Our target is the branched-chain amino acid ABC transporter substrate-binding protein from Clostridium: MAVSDKDKIDSIGTDSGFGNIILTIDDDLSWRNEYDHLNILQDKINSYLEFIDNGELYKNYPDAEGKRIEILINFKNGITPKCQAYLNRVRNKLIILGINVVYNIED

We start from this antibody Fv, its heavy (HC) and light (LC) chains each numbered sequentially: VH: QVQLVQSGAEVKKPGASVKVSCKASGYTSRFDLDHWVRQAPGQGLEWMGYILPSRGITKYNEKFKGKATMTSDTSASTAYMELSSLRSDDTAVYYCARNELIGSVGFLYWGQGTTVTVSS VL: DIVMTQSPSTLSASVGDRVTITCKASQSIDYVLAWYQQKPGKAPKLLISDADILESGVPSRFSGSGSGTEFTLTISSLQPDDFATYFCQQDYSLPLTFGQGTKLEIK

The predicted pose of the binder on its target:
């Protein structure tokens, strides 16, 4: 499962420290085509938001009710300035809803 | 996809109030922001603010605080904007607008506009 | 507030002409700029997002460029349908602000 599979949640877990629900995106794409990569990532994030909004998260994780949600993107191939700006816009709009957006860079 | 349909034109006297509605149909989400934009006759576009209907959270352009009040009815998929203490310079077309997706730049979806005319 | 300044305010051109409209921001807005077309009596129509991303269904004769504080909208070969008013808009910080508009008229 990976970022280009728009219809799947790559993984779901909990953060034992705060009890947050972690929805993870595995982003294994290169940045050779930044435009296509950003479109794929945008579609993936919005599919995750639909999963939360339509109640599918709570069907699969009843204990998620009332908890904060984190969308974590794991980038295999780094991040670009445009992607960083995009994720900042998404985080700023979602944080007031109790949804945080963060990323890690693997190597 | 998403269609925004606004209430009809209004003619008001100075000092009155008006409430414009914007009903969304098609795909909707509790993350959608309903933005309001005004356009005075022969002039450009001014962003007035937004409401997040799922939480009732609003952000106003400071220029319109005290003039505009944004509310929503999530069960009816309808956003409202009320203008109080109307003056002739409140005469304008008022639009509701939405982004395509969260994180998108710009408004893909626009209502048809509601003309508010304040006759002095 | 971020002031968006368009030039020119009015542009006269003929069918087949190449035209360029500029938009300057009073501070850096990275790539977070949209372009709109508006015809009399109609709502604005989104043409370009993120400074250079053409919206679906918009003719390929439209293109955008720029970053930071200077942006351009180019129509490579004007068609009769292109005579309208054009607005830029920043979505970088609140309050969201629009340029004053450029009216494109038939010569």
């Amino acid at each position: 499962m990976a970022v280009s599979d728009k219809d799947k949640i790559d993984s779901i877990g909990t953060d034992s420290g705060f009890g947050n629900i972690i929805l993870t995106i595995d982003d294994d794409l290169s940045w050779r085509n930044e435009y296509d990569h950003l479109n794929i990532l945008q579609d993936k994030i919005n599919s995750y938001l639909e999963f939360i909004d339509n109640g599918e998260l709570y069907k699969n994780y009843p204990d998620a009710e009332g908890k904060r949600i984190e969308i974590l993107i794991n980038f295999k191939n780094g991040i670009t300035p445009k992607c960083q700006a995009y994720l900042n816009r998404v985080r700023n709009k979602l944080i007031i809803l109790g949804i945080n957006v963060v990323y890690n860079i693997e190597d | 996809q998403v269609q925004l349909v606004q209430s009809g034109a209004e003619v008001k006297k100075p000092g009155a109030s008006v409430k414009v509605s914007c009903k969304a149909s098609g795909y909707t989400s509790r993350f959608d922001l309903d933005h309001w934009v005004r356009q005075a006759p022969g002039q450009g576009l001014e962003w007035m603010g937004y409401i997040l209907p799922s939480r009732g959270i609003t952000k106003y352009n400071e220029k319109f605080k005290g003039k505009a009040t944004m509310t929503s009815d999530t069960s009816a998929s309808t956003a409202y904007m009320e203008l109080s203490s109307l003056r002739s310079d409140d005469t304008a077309v008022y639009y509701c607008a939405r982004n395509e997706l969260i994180g998108s730049v710009g408004f893909l979806y626009w209502g048809q506009g509601t003309t508010v005319t304040v006759s002095s | 507030d971020i002031v968006m300044t368009q030039s020119p305010s009015t542009l006269s051109a003929s069918v087949g002409d190449r035209v360029t409209i500029t938009c300057k921001a009073s501070q850096s807005i990275d790539y977070v700029l949209a372009w709109y077309q508006q015809k009399p009596g109609k709502a604005p129509k989104l043409l370009i997002s993120d400074a250079d991303i053409l919206e679906s269904g918009v003719p390929s004769r439209f293109s955008g460029s720029g970053s930071g504080t200077e942006f351009t909208l180019t129509i490579s070969s004007l068609q009769p349908d292109d005579f309208a008013t054009y607005f830029c808009q920043q979505d970088y910080s609140l309050p969201l602000t629009f340029g004053q508009g450029t009216k494109l008229e038939i010569k």

All the structures and outcomes here are computed rather than measured, so real binding may differ.

## Trial 1

We begin with HC S29T/R30Y, whose predicted binding is weaker than the starting design's. In CDR-H1, tyrosine lies against target D53 and L97 but gives up arginine's salt bridge to D53, while threonine only grazes target N46. The lost charge pair is a plausible cause.

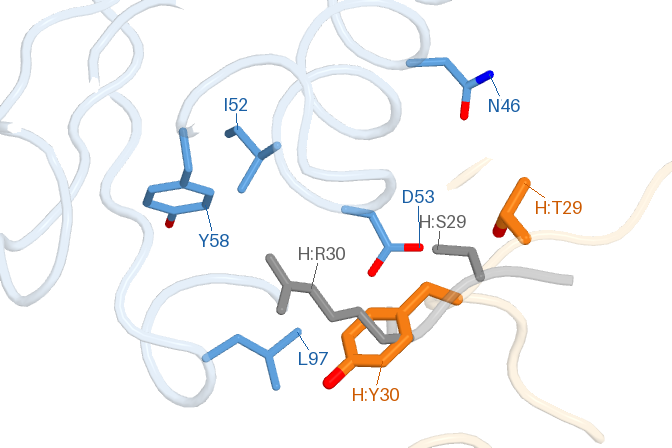
Here is HC S29T/R30Y near target N46, D53 and L97, with old side chains gray, new ones orange and target residues blue. Throughout, dashed lines are the polar contacts of just the one model drawn; a bond that most other predictions lack is treated as absent in the text.

## Trial 2

In terms of predicted binding, HC L52Y with LC Y31W/I53L is neither a gain nor a loss. The new tyrosine hydrogen-bonds to the backbone of target K93, and tryptophan spreads across target P81, K82 and A85. But LC 53 lets go of target Y35, so the changes may cancel. We keep the starting design.

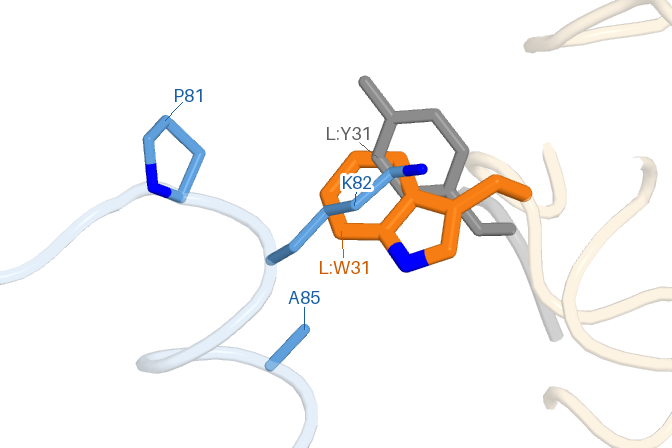
LC Y31W is shown with target P81, K82 and A85.

## Trial 3

Introducing HC S29N/L52D with LC D50N sharply lowers the expected affinity. This variant cannot be placed reliably, so we can only reason from what it removes: a leucine against target L97, and the negative charge at LC 50 that pairs with target R89.

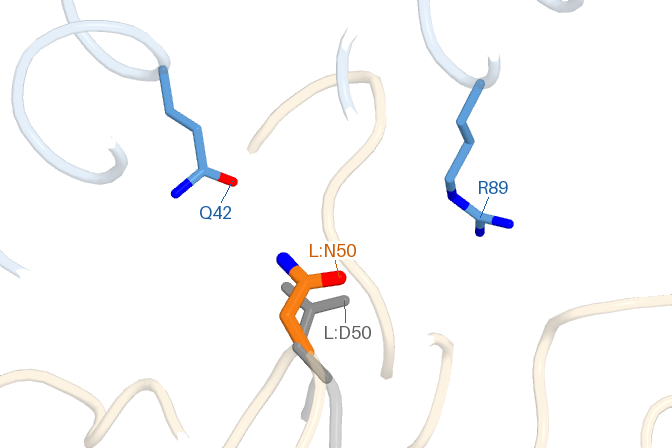
LC D50N appears with target Q42 and R89.

## Trial 4

With HC R55W/N99F/G103D, the binder likely ranks below the starting design. Again the pose is uncertain. In the original, HC R55 hydrogen-bonds to the backbone of target I96, and the backbone of HC G103 bonds to target R89. Bulkier replacements might disturb that fit.

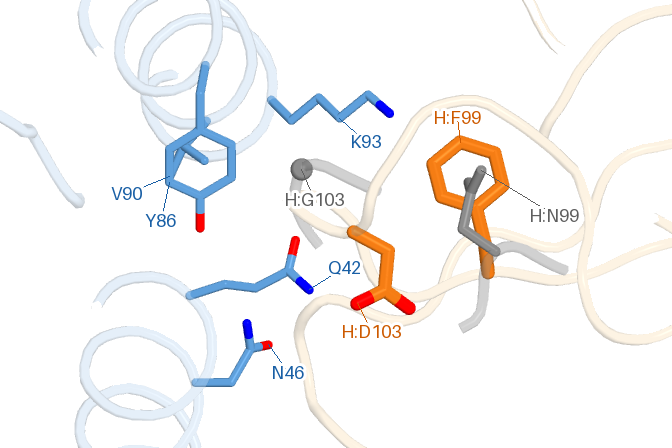
HC N99F/G103D is laid onto the earlier pose, beside target Y86, V90 and K93.

## Trial 5

Next comes HC F31L/D32Q, and its modelled binding is weaker than the starting design's. Phenylalanine in CDR-H1 spans target L49, D53, L97 and I99, whereas leucine reaches only L49. HC 32 makes no lasting contact either way, so we suspect the missing ring.

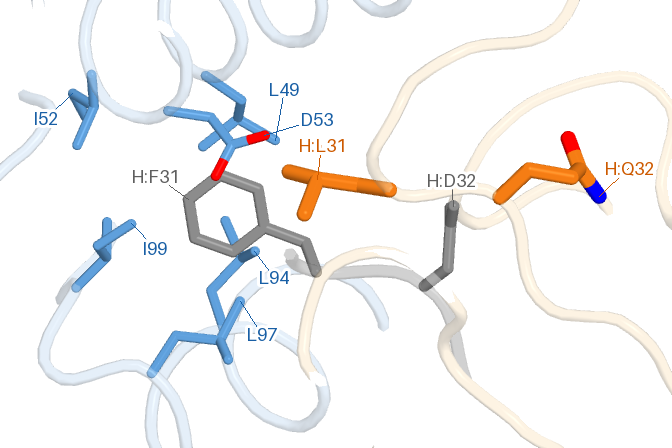
We see HC F31L/D32Q with target L49, D53, L97 and I99.

## Trial 6

For predicted binding, HC G103M with LC V32D is a large improvement over the starting design. Methionine in CDR-H3 keeps the backbone hydrogen bond to target R89 and settles against the mostly hydrophobic patch of target I45, N46, L49 and V90. Aspartate in CDR-L1 adds a salt bridge to R89, which valine could only touch.

The pose shifts too, bringing HC L33 and Y50 onto target I96 and HC S29 into a hydrogen bond with target D53. We cannot divide the credit between the mutations, and we carry both forward.

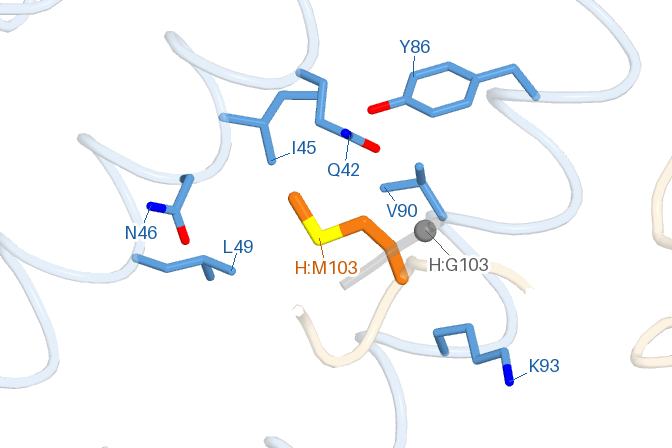
HC G103M is shown among target I45, N46, L49 and V90.

## Trial 7

Put into this new design, HC D32Q/M103G/L108A badly compromises the computed affinity. Glycine keeps the backbone bond to target R89, but methionine's packing disappears, and HC L33 and Y50 leave target I96. The other mutated positions have no stable target contact, though they could act indirectly.

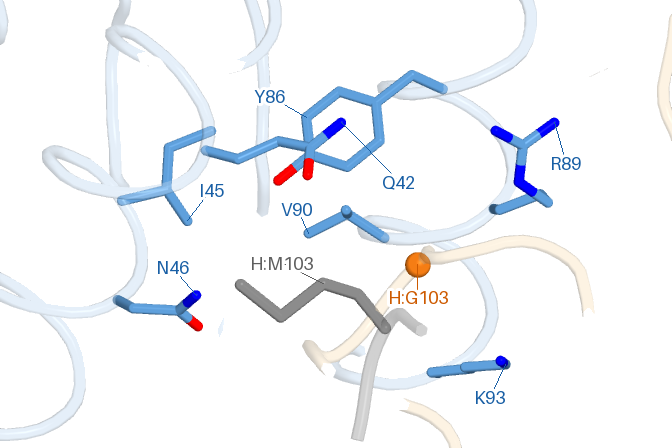
HC M103G appears with target I45, N46, R89 and V90.

## Trial 8

With HC Y50V/L101Q/I102Q, the binder is predicted to rank below the best design so far. Valine loses tyrosine's contact with target I96. In CDR-H3, the glutamines only brush the target, where leucine rested on its N46 and isoleucine on its I96 and L97. Reduced hydrophobic packing is a reasonable explanation.

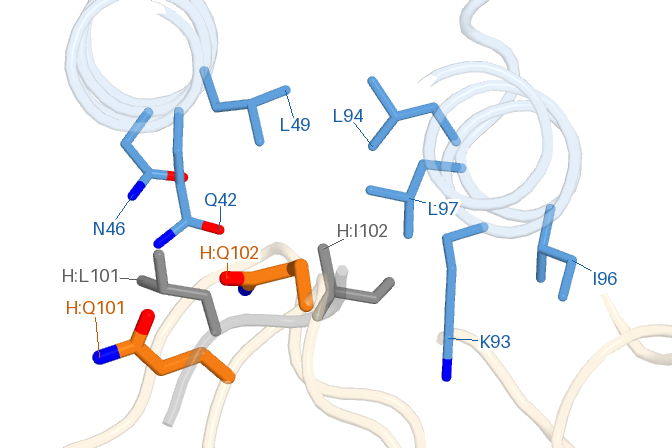
Here is HC L101Q/I102Q with target N46, K93, I96 and L97.

## Trial 9

Now we assess HC F31Y/L101H with LC D32E, and predicted binding is far weaker than for the best design so far. Tyrosine and histidine keep most of the old contacts. Glutamate, however, loses the salt bridge to target R89 despite keeping the charge, suggesting that length matters. Elsewhere, some HC packing against target I96 and L97 also goes.

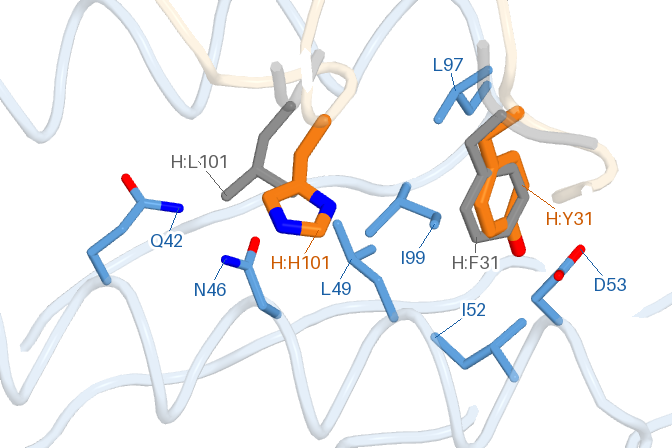
HC F31Y/L101H is drawn with target N46, L49, D53 and L97.

## Trial 10

In modelled binding, HC M103G/S104E is a large step backward from the best design so far. Methionine's hydrophobic contacts vanish, and glutamate merely skims target Q42 and K93. HC I102 picks up target L49, but apparently that is too little compensation.

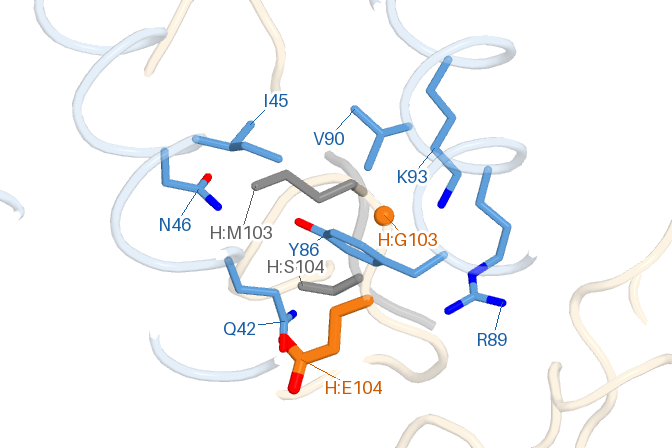
We see HC M103G/S104E with target Q42, I45, V90 and K93.

## Trial 11

Introducing HC D32Q/M103G leaves the expected affinity greatly reduced. This is trial 7 without HC L108A, so that mutation is not needed for the drop. HC I102 gains target L49 and L94, but does not take over methionine's contacts with target I45 and V90, which may explain the loss.

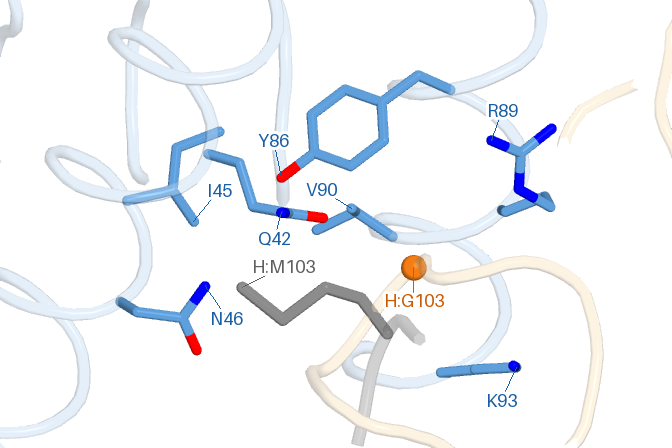
HC M103G is shown beside target I45, N46, R89 and V90.

## Trial 12

With HC Y27F/L33I and LC Y31K, the binder likely falls far below the best design so far. There is no dependable pose to explain why. Beforehand, HC L33 touches target I96, and LC Y31 lies against target K82 and A85. A lysine there might be repelled by K82.

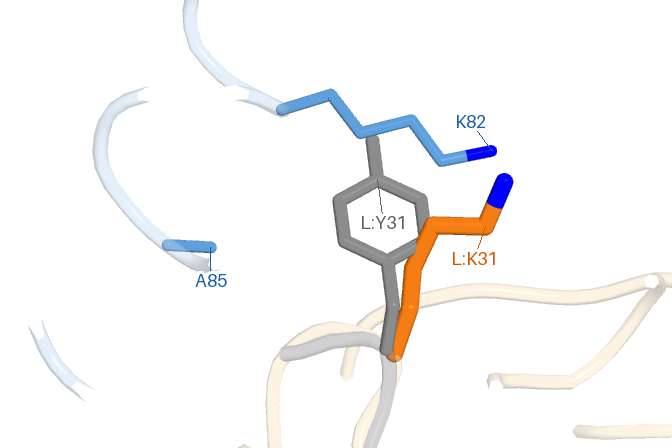
LC Y31K is laid onto the earlier pose, near target K82 and A85.

## Trial 13

We turn to HC N99S/M103G/S104E, whose predicted binding is stronger than that of the best design so far. The mutated residues' own contacts hardly explain it: serine has no persistent target contact, glycine retains only the backbone bond to target R89, and glutamate grazes target Q42 and R89. But the pose shifts. HC R30 now meets target E50, HC R55 forms a salt bridge with target D53, and HC I57 reaches target I96.

Compare trial 10, which differs only in lacking HC N99S. In this background, serine makes the difference, perhaps by letting CDR-H3 settle differently, since HC I102 now covers the patch that methionine occupied. We carry all three mutations forward.

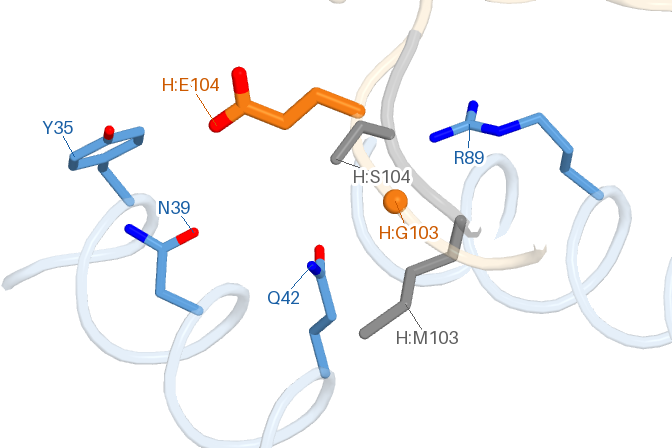
HC M103G/S104E appears near target Q42 and R89, with the old binder laid onto the new pose.

## Trial 14

For computed binding, HC R30F with LC D91E is a step back from the design we have just adopted. Arginine forms salt bridges with target E50 and D53, while phenylalanine scarcely reaches D53. The LC glutamate preserves the bridge to target K93, so, as in trial 1, losing arginine is the likelier cause.

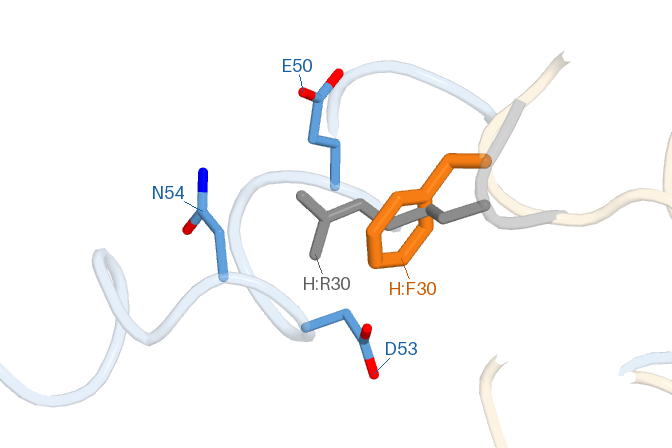
Here is HC R30F with target E50, D53 and N54.

## Trial 15

Bringing in HC F31P/R55M/G103E severely weakens the predicted affinity. Proline loses phenylalanine's hold on target L49, E50, D53 and L97, and methionine touches D53 without arginine's salt bridge. Glutamate hydrogen-bonds to target Q42 and N46, but sits near the like charge of target D43. Each could contribute.

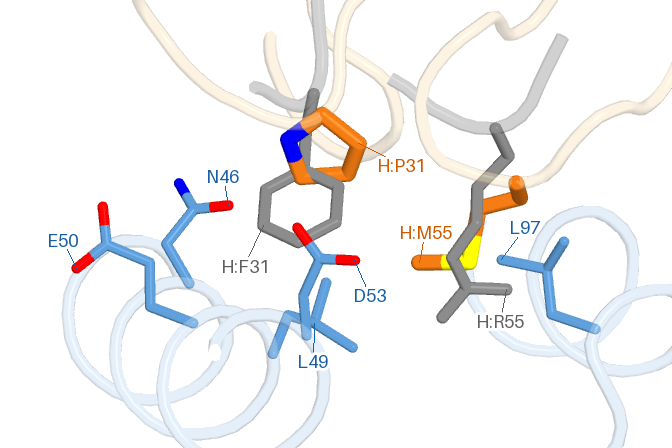
HC F31P/R55M is drawn with target L49, E50, D53 and L97.

## Trial 16

With HC F31G/E100D/G103K, the binder is expected to rank far below the best design so far. Lysine gains a salt bridge to target D43, but glycine leaves phenylalanine's site empty, and aspartate loses a faint contact with target Q42 and N46. The new charge pair seemingly cannot make up for the ring.

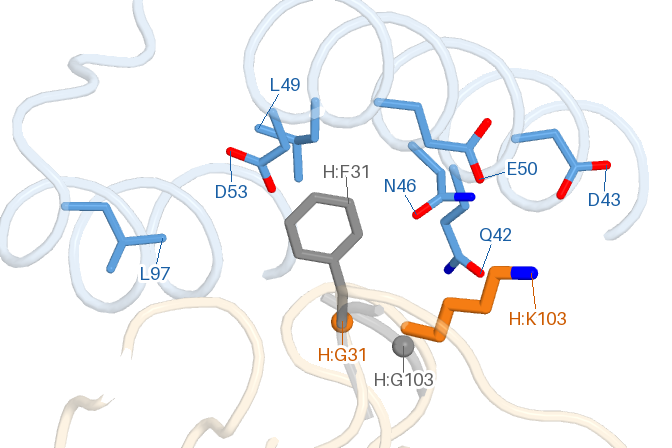
HC F31G/G103K is shown with target D43, L49, D53 and L97.

## What this target wants

The best design overall carries HC N99S/S104E and LC V32D, and is predicted, with a confidently modelled interface, to bind far better than the start: VH: QVQLVQSGAEVKKPGASVKVSCKASGYTSRFDLDHWVRQAPGQGLEWMGYILPSRGITKYNEKFKGKATMTSDTSASTAYMELSSLRSDDTAVYYCARSELIGEVGFLYWGQGTTVTVSS VL: DIVMTQSPSTLSASVGDRVTITCKASQSIDYDLAWYQQKPGKAPKLLISDADILESGVPSRFSGSGSGTEFTLTISSLQPDDFATYFCQQDYSLPLTFGQGTKLEIK

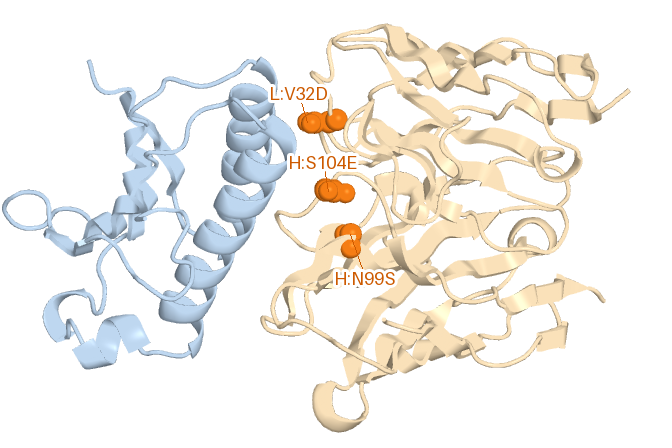
The whole complex shows the target in pale blue, the binder in pale orange, and HC N99S/S104E and LC V32D as orange spheres.

So what do the predictions favor? Against the target's helices, they favor hydrophobic side chains: an aromatic ring at HC 31 over target L49 and L97, leucine at HC 101 against target L94 and L97, and isoleucine at HC 102 on target I45, L49 and V90. Methionine at HC 103 can cover that last patch in another pose. The final pose comes with a small serine at HC 99, which reminds us that a residue can matter without touching the target.

Around this core, they favor complementary charges. HC R30 and R55 face the acidic patch of target E50 and D53. On the light chain, LC D32 and D50 pair with target R89, LC D52 with target K82, and LC D91 with target K93.

Because the mutations come in groups, the warnings are inferences. Still, the predictions argue against trading HC R30 for an aromatic, shrinking HC F31, making HC 101 and 102 polar, lengthening LC D32, or leaving the target's hydrophobic patch uncovered.